Substitutions in a minibinder against a Caldanaerobacter subterraneus phosphatase

The target was a protein serine/threonine phosphatase from Caldanaerobacter subterraneus.

Target sequence: MIVAALTDIGNFREKNEDYYYASFDENFPLFIVADGMGGHNGGEIASKLAVESVVAYFKDNYPKLKNKEVSTIREFIESSVKFANKVVYQHACAECDLVGMGTTLTLLFFEKNHFFIGHIGDSRAYLIRDSKIVQITEDHSFVEELVKMGKITHEEARIHPQRNIITRALGVDEDVEVDTFYGDVLPQDILCLCTDGLTNLVADEEILKEFSKNHDINRACENLVNMAKENGGYDNITIVAVKEVTL

Starting minibinder sequence: GSRREKALEAIGEFYARHGPRGLLHIPPYLKFLGFTKKEIKDALDELLEDNEEVYEFLKEKYGEPIDEMRRIFKENKDDLKEIFDRRIERLN

This is the structural model for those sequences.
């Protein structure tokens, strides 16, 4: 298992409100990105607390899982994210300057020959396989809701001026709806998590091209972050990539 | 100030912190602050109606982000109204 993880404040932000977790332990293959928001350091606190809460939930509870069937792991992932939501929400309630803080969260976990994703917000998980890139997650965004309502096309959504309005965030509300995904892992797969500081400025085909050119995923991630910064660097930029998952 | 005025201030304050990204989380935020569904709906409806006095009031307090919020509400009025109404209805 080969892991690359990189976060960059970008060219304009004074603080990095992104946070990530990347395990280098093949016995604990958990990876997370989060993109925090809320002002008064709320974004930094929310993203860090959310990620740390998911990691703690996995460490405390995953060994106690009754079985490791797909449905059981998906339920576990959902519960871990809902736990993190509760922790962030309750922390905000205890400190008045933090009320309304929140974060996106996208996690990747491997068990046997499967990958699993848990997801809230507009950070993304990608699968790179057979010289193709596929977004696994669906953005929880205003424009995606307009597409579902039949008001705009997917192509119009990609260029919509309000494409960055999100519909779900962790920690802002008492309850949260969590998306889960899973699939088979193949030997040449690359799984990639990233925040919108990358994807707003670097197209999917450029992401694919970098991973196709560079067998060293650390170098590919460095190049992608540099490309985002050259293309503006308006937001915090975070990427986590994993390949050669041997389960 | 009035409950109405406090609701509008809370919307402006939240938007100033979150920008457009958090726009659709205004209803649960106001609910947390103790506003009723009716108070939340009425405040958002005033903003969707492009009320000049309301926007001038918020602009004075929260500055340039309010101009951005006003533009978003104006350009997406019907869609935002539909989405906000559904979100308010689902509040506990």
């Amino acid at each position: 298992m080969i892991v690359a993880a990189l976060t960059d404040i970008g060219n304009f932000r004074e603080k990095n409100e992104d946070y990530y977790y990347a395990s280098f332990d093949e016995n604990f293959p958990l990876f997370i990105v989060a993109d925090g928001m809320g002002g008064h350091n709320g974004g930094e606190i929310a993203s860090k607390l959310a990620v740390e809460s998911v990691v703690a939930y996995f460490k405390d509870n995953y060994p106690k899982l009754k079985n490791k069937e797909v449905s059981t792991i998906r339920e576990f992932i959902e519960s871990s994210v809902k736990f993190a939501n509760k922790v962030v929400y309750q922390h905000a309630c205890a400190e008045c300057d933090l009320v309304g803080m929140g974060t996106t969260l996208t996690l990747l976990f491997f068990e046997k020959n499967h990958f699993f994703i848990g997801h809230i917000g507009d950070s993304r998980a990608y699968l790179i396989r057979d010289s193709k890139i596929v977004q696994i997650t669906e953005d929880h965004s205003f424009v995606e809701e307009l597409v579902k309502m039949g008001k705009i096309t997917h192509e119009e959504a990609r260029i919509h001026p309000q494409r960055n309005i999100i519909t779900r965030a962790l920690g802002v509300d008492e309850d949260v709806e969590v998306d889960t995904f899973y699939g088979d892992v193949l030997p040449q797969d690359i799984l990639c998590l990233c925040t919108d500081g990358l994807t707003n400025l670097v197209a999917d085909e450029e992401i694919l091209k970098e991973f196709s050119k560079n067998h060293d995923i650390n170098r590919a991630c460095e190049n992608l972050v540099n490309m985002a910064k050259e293309n503006g660097g308006y937001d915090n930029i975070t990427i986590v990539a994993v390949k050669e998952v041997t389960l | 100030g009035s409950r109405r005025e406090k609701a509008l201030e809370a919307i402006g304050e939240f938007y100033a912190r979150h920008g457009p990204r958090g726009l659709l989380h205004i209803p649960p935020y106001l609910k947390f602050l103790g506003f009723t569904k009716k108070e939340i709906k009425d405040a958002l409806d005033e903003l969707l109606e492009d009320n000049e006095e309301v926007y001038e009031f918020l602009k004075e307090k929260y500055g340039e982000p309010i101009d951005e919020m006003r533009r978003i509400f104006k350009e997406n009025k019907d869609d935002l109204k539909e989405i906000f109404d559904r979100r308010i209805e689902r509040l506990n």

All structures and binding outcomes described here were computed, not measured.

Leu24Phe, in helix 2 of the binder, ranked higher than the starting design. The leucine had rested against target Phe142 and Ile165, and the phenylalanine kept both partners while also reaching target Thr167. The larger ring probably covered this mostly nonpolar patch more fully. Elsewhere, binder Ile83 picked up target Glu145, while binder Arg17 and His18 gave up some contacts. This variant became the template, the design on which further substitutions were made.

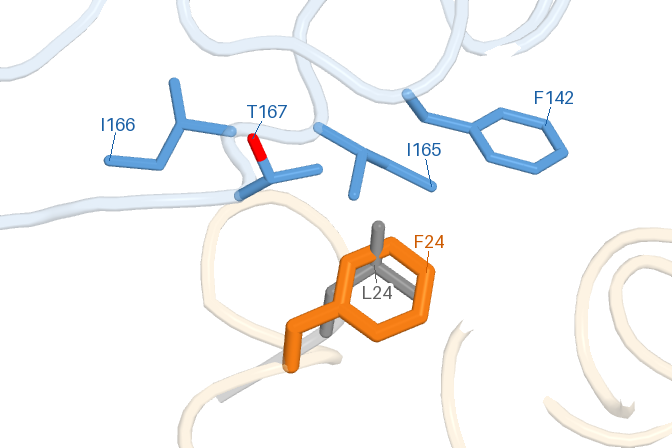
Leu24Phe, with the old side chain in gray, the new one in orange, and target Phe142, Ile165, Ile166 and Thr167 in blue. Dashes in these pictures mark polar contacts in a single prediction; the text goes by what most predictions agree on, which may be fewer bonds.

Pro20Ala, in the loop before binder helix 2, was predicted to be neutral. Proline had only grazed target Gln162 and Ile165, whereas alanine settled against Ile165. The rigid proline ring appeared to be dispensable, but removing it brought no advantage, so the template kept Pro20.

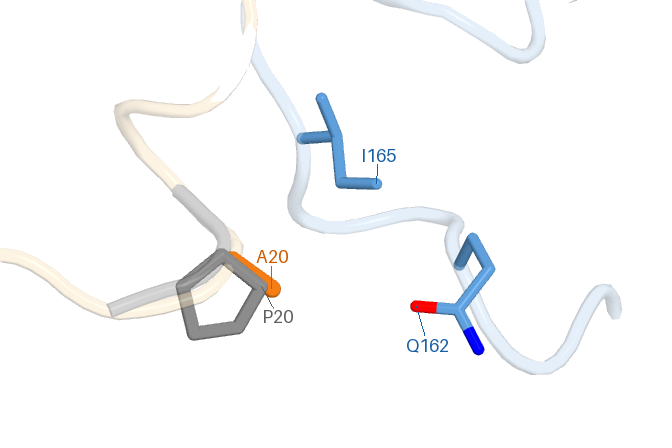
Pro20Ala beside target Gln162 and Ile165.

Phe32Leu, in helix 2, left predicted binding unchanged and was not adopted. Leucine lay against target Cys93 and Val99 just as phenylalanine had, although binder Phe14 lost touch with target Gly100. A smaller hydrophobic side chain seemed to serve this patch about as well as an aromatic ring.

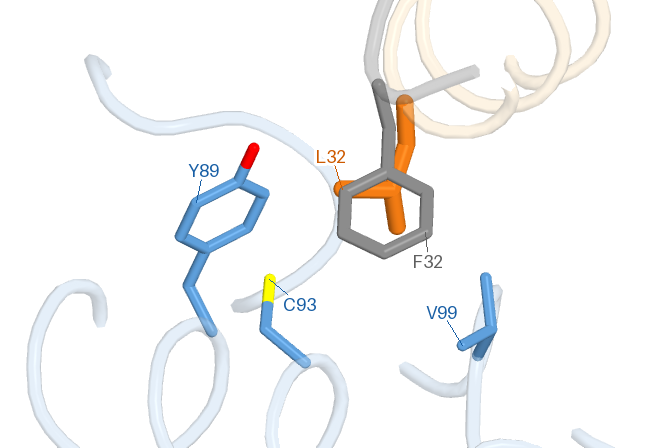
Phe32Leu with target Tyr89, Cys93 and Val99.

With Leu23Ala, also in helix 2, the variant ranked level with the template. Shortening the side chain removed its contact with target Ile165 and left it without a stable partner. Meanwhile, binder Ile83 reached target Met149, and binder Arg87 exchanged a hydrogen bond to the backbone of target Thr167 for a salt bridge with target Asp173. Either the leucine contributed little or these shifts made up for it. Leu23 was retained.

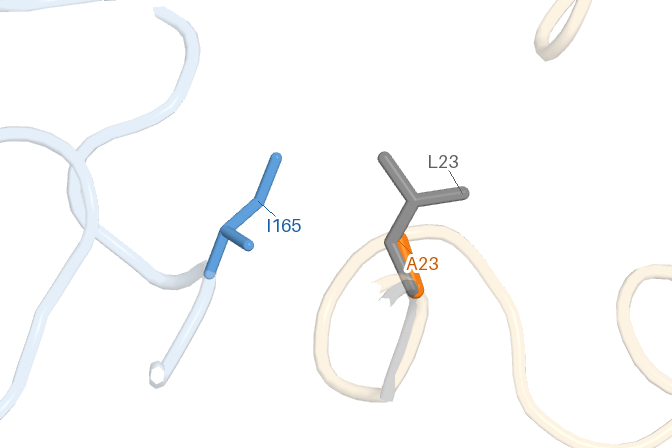
Leu23Ala next to target Ile165.

Arg21Tyr, in the loop between helices 1 and 2, made predicted binding much weaker. The arginine had formed salt bridges with target Asp35, Asp122 and Asp196, touched target Met37, and shared a backbone-to-backbone hydrogen bond with target Ile166. Tyrosine lay against target Met37, Ile166 and Val172 and hydrogen-bonded to the backbone of target Gly100, but the salt bridges and the original backbone bond were gone. Binder Lys31 also lost its salt bridge with target Asp173. The likeliest explanation was that the aspartate cluster favored a positive charge, which a neutral ring could not supply. Arg21 stayed.

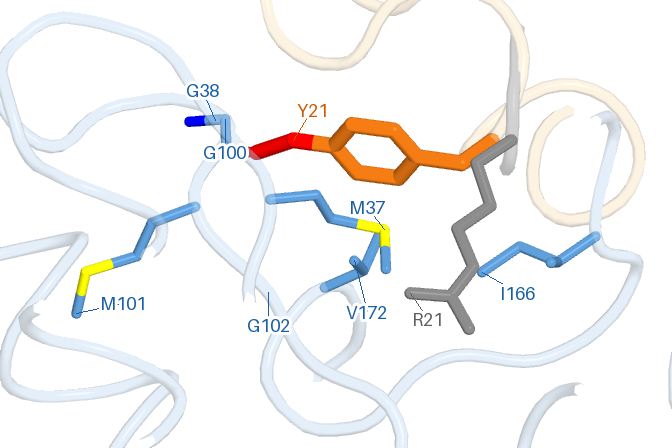
Arg21Tyr, with the old binder overlaid on the new pose, among target Met37, Gly100, Ile166 and Val172.

In helix 5, Leu80His was expected neither to help nor to hurt. Histidine preserved the leucine's contact with target Phe142 and added a hydrogen bond to target Gln162. Binder Asn76 and His18 gained hydrogen bonds too, while binder Glu82 parted from target Met149. The new bonds may only have repaid the cost of taking polar groups out of water, and the template kept its leucine.

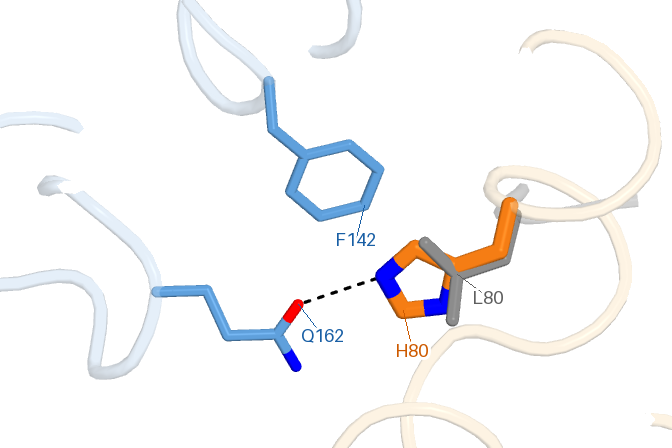
Leu80His alongside target Phe142 and Gln162.

Phe32Gln ranked lower than the template and was set aside. Where phenylalanine had covered target Cys93 and Val99, glutamine leaned on target Tyr89 instead. Since leucine had held the original contacts without penalty, the loss probably reflected a polar amide's poor match to this hydrophobic patch more than the absence of a ring.

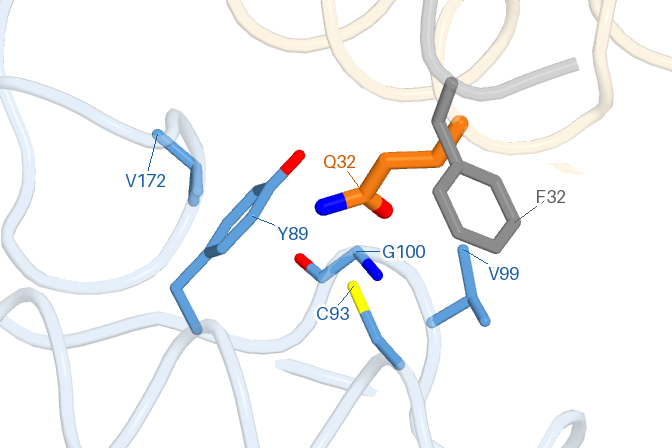
Phe32Gln near target Tyr89, Cys93 and Val99.

Asp79Leu, in helix 5, was predicted to be deleterious. The aspartate had sat against target Phe142, Leu146 and Lys151, forming a salt bridge with the lysine. Leucine kept Phe142 and Leu146 and reached target Met149, but lost Lys151. Farther along the helix, binder Glu82 lost target Met149, and target Glu145 lost both its contact with binder Ile83 and its salt bridge with binder Arg86. Despite the nonpolar neighbors, charge pairing seemed to matter more here than extra hydrophobic surface, perhaps because it positioned the helix. Asp79 was kept.

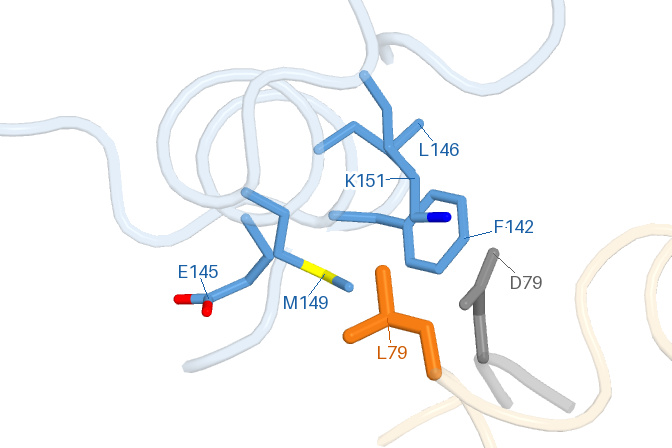
Asp79Leu among target Phe142, Glu145, Leu146, Met149 and Lys151.

Tyr29Phe, in helix 2, ranked about the same as the template and was not carried forward. Either ring rested on target Val99, which suggested that the tyrosine hydroxyl added little. Binder His18 and Arg87 gained contacts with target Gly39 and Thr167, respectively, and binder Phe14 lost target Gly100, with no clear net effect.

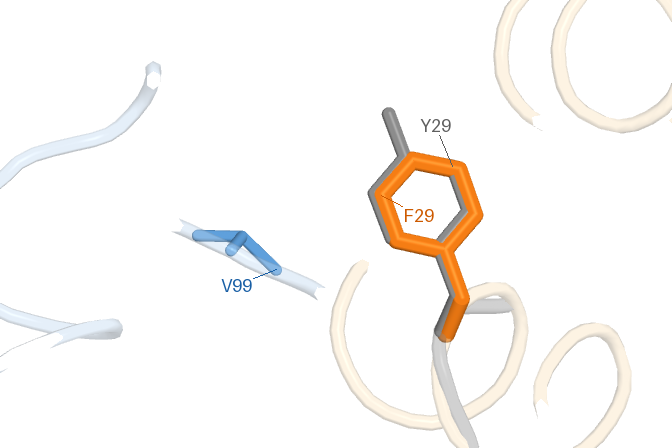
Tyr29Phe beside target Val99.

For Leu80Trp, predicted binding was sharply reduced. Tryptophan retained target Phe142 and extended to target Ile165, and other residues of helix 5 gained polar contacts with target Gln162 and Asp173. However, binder Arg21 lost its salt bridge with target Asp196 and its backbone hydrogen bond with target Ile166, and binder Leu23 came away from Ile165. The bulky indole may have shifted the binder enough to unseat the arginine, a cost that the added contacts did not cover. The substitution was dropped.

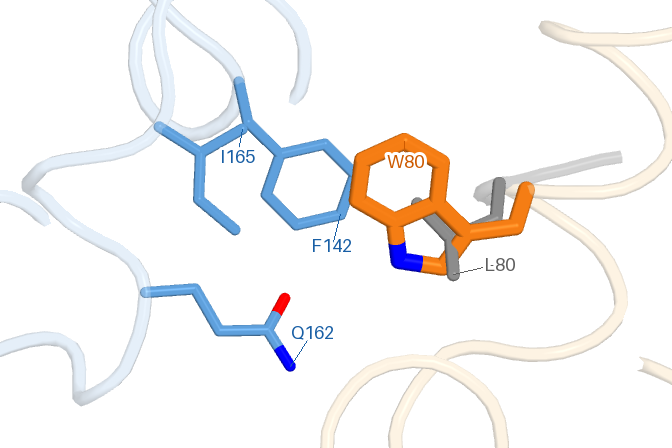
Leu80Trp with target Phe142, Gln162 and Ile165.

Asn76Gly, in helix 5, was predicted to be neutral. The asparagine had touched target Phe142, and glycine made no lasting contact with the target. That contact was apparently expendable, possibly because other binder side chains also surrounded Phe142. The template was left as it was.

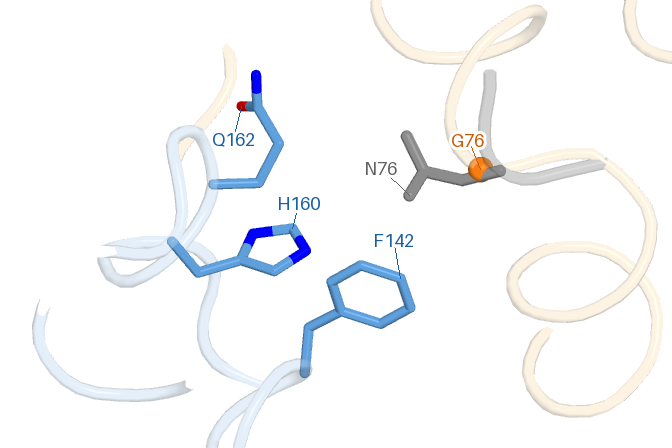
Asn76Gly near target Phe142, His160 and Gln162.

After His18Tyr, in helix 1, predicted binding was unchanged. Like histidine, tyrosine lay over target Gly38 and Gly100. It added a hydrogen bond to the backbone of target Val99, while binder Phe14 lost its contact with Gly100. These glycine-rich target loops seemed to accept either flat ring, and His18 remained.

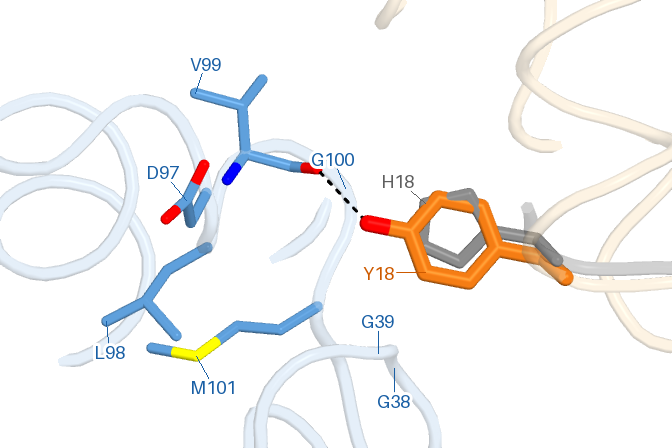
His18Tyr alongside target Gly38, Gly39, Val99 and Gly100.

Phe32Arg ranked far lower than the template and was discarded. Arginine kept target Val99 but traded target Cys93 for Tyr89. Although binder His25 gained a hydrogen bond to the backbone of target Ala169, binder Lys31 lost its salt bridge with target Asp173, and binder Arg21 lost its backbone bond with target Ile166. Together with the leucine and glutamine variants, this pointed to a preference for a nonpolar side chain at position 32, where a charge may also have disturbed other parts of the interface.

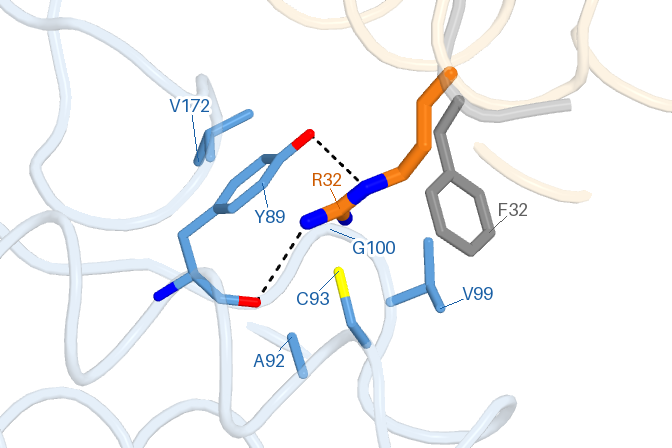
Phe32Arg among target Tyr89, Ala92, Cys93 and Val99.

Leu80Asn was expected to hurt binding, and Leu80 again stayed. Asparagine only brushed target Phe142, against which leucine had been seated, and new contacts from binder Arg17, His18 and His25 did not compensate. Polarity alone was an unlikely cause, since histidine had been tolerated. Position 80 seemed to need enough bulk to meet Phe142, though less than that of tryptophan.

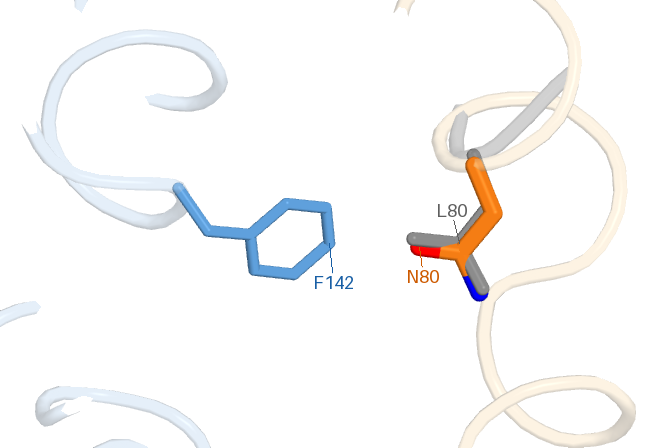
Leu80Asn next to target Phe142.

His25Met, in helix 2, improved predicted binding. In the template, histidine had contacted target Ile166 and Val172. Methionine gave up Ile166, kept Val172 and ran along target Thr167, Arg168 and Ala169. Binder Pro28 also gained Val172, while binder Phe14 lost target Gly100. A flexible, nonpolar side chain probably followed the contour of this target loop better than the rigid imidazole. The variant, carrying Leu24Phe + His25Met, became the new template.

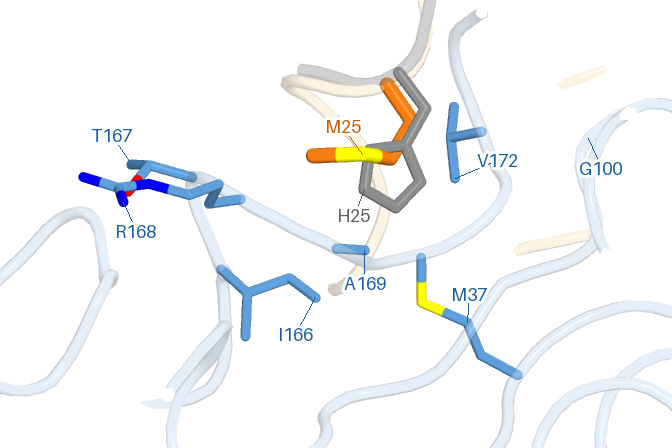
His25Met with target Ile166, Thr167, Arg168, Ala169 and Val172.

On that template, Met25Trp gave weaker predicted binding. Tryptophan held on to target Ala169 and Val172 but left Thr167 and Arg168, reaching instead to target Met37, Gly100, Gly102 and Ile166. Binder Pro28 lost Val172, although binder Arg21 and Ile83 gained target Met37 and Met149, respectively. A close fit along the target loop around Thr167 appeared to count for more than a wider reach, and Met25 was retained.

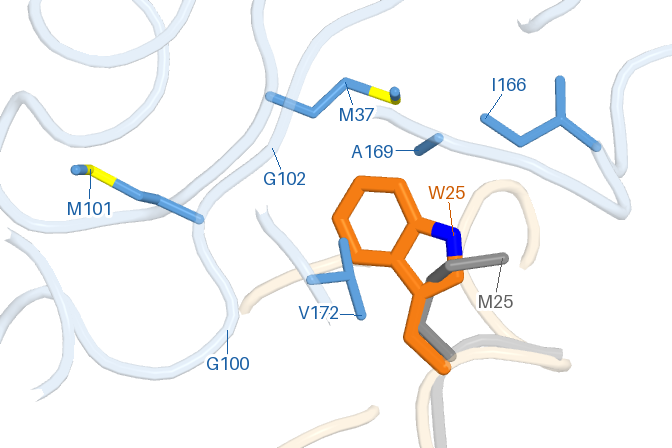
Met25Trp among target Met37, Gly100, Gly102, Ile166, Ala169 and Val172.

The best design overall was Leu24Phe + His25Met, which ranked far higher than the starting design and had a confidently predicted interface.

Final minibinder sequence: GSRREKALEAIGEFYARHGPRGLFMIPPYLKFLGFTKKEIKDALDELLEDNEEVYEFLKEKYGEPIDEMRRIFKENKDDLKEIFDRRIERLN

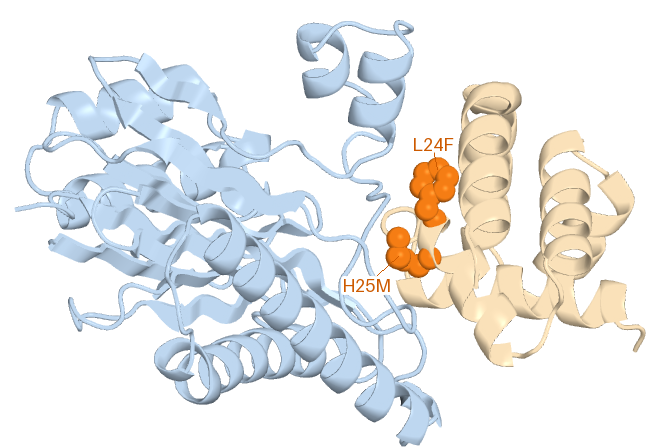
The whole final complex, with the target in pale blue, the binder in pale orange, and the side chains introduced by Leu24Phe + His25Met as orange spheres.

Taken together, the predictions favored a binder that combined specific charge pairs with closely fitted nonpolar side chains. Binder position 21 called for arginine, facing target Asp35, Asp122 and Asp196 with its backbone bonded to target Ile166. Every variant that ranked far lower had lost that backbone bond, although always along with other contacts. Binder position 79 favored aspartate, paired with target Lys151. In binder helix 2, the preferred residues were phenylalanine at 24 against target Phe142, Ile165 and Thr167, methionine at 25 along target Thr167 to Ala169 and Val172, and phenylalanine or leucine at 32 over target Cys93 and Val99. Binder position 80 suited a medium-sized side chain, leucine or histidine, that reached target Phe142.

Binder positions 18, 20, 23, 29 and 76 each tolerated the one substitution tried, without predicted gain. The predictions argued against replacing the charged residues at 21 and 79 with uncharged ones, placing polar or charged side chains at 32, putting asparagine at 80, and introducing tryptophan at 25 or 80, even where it touched more of the target.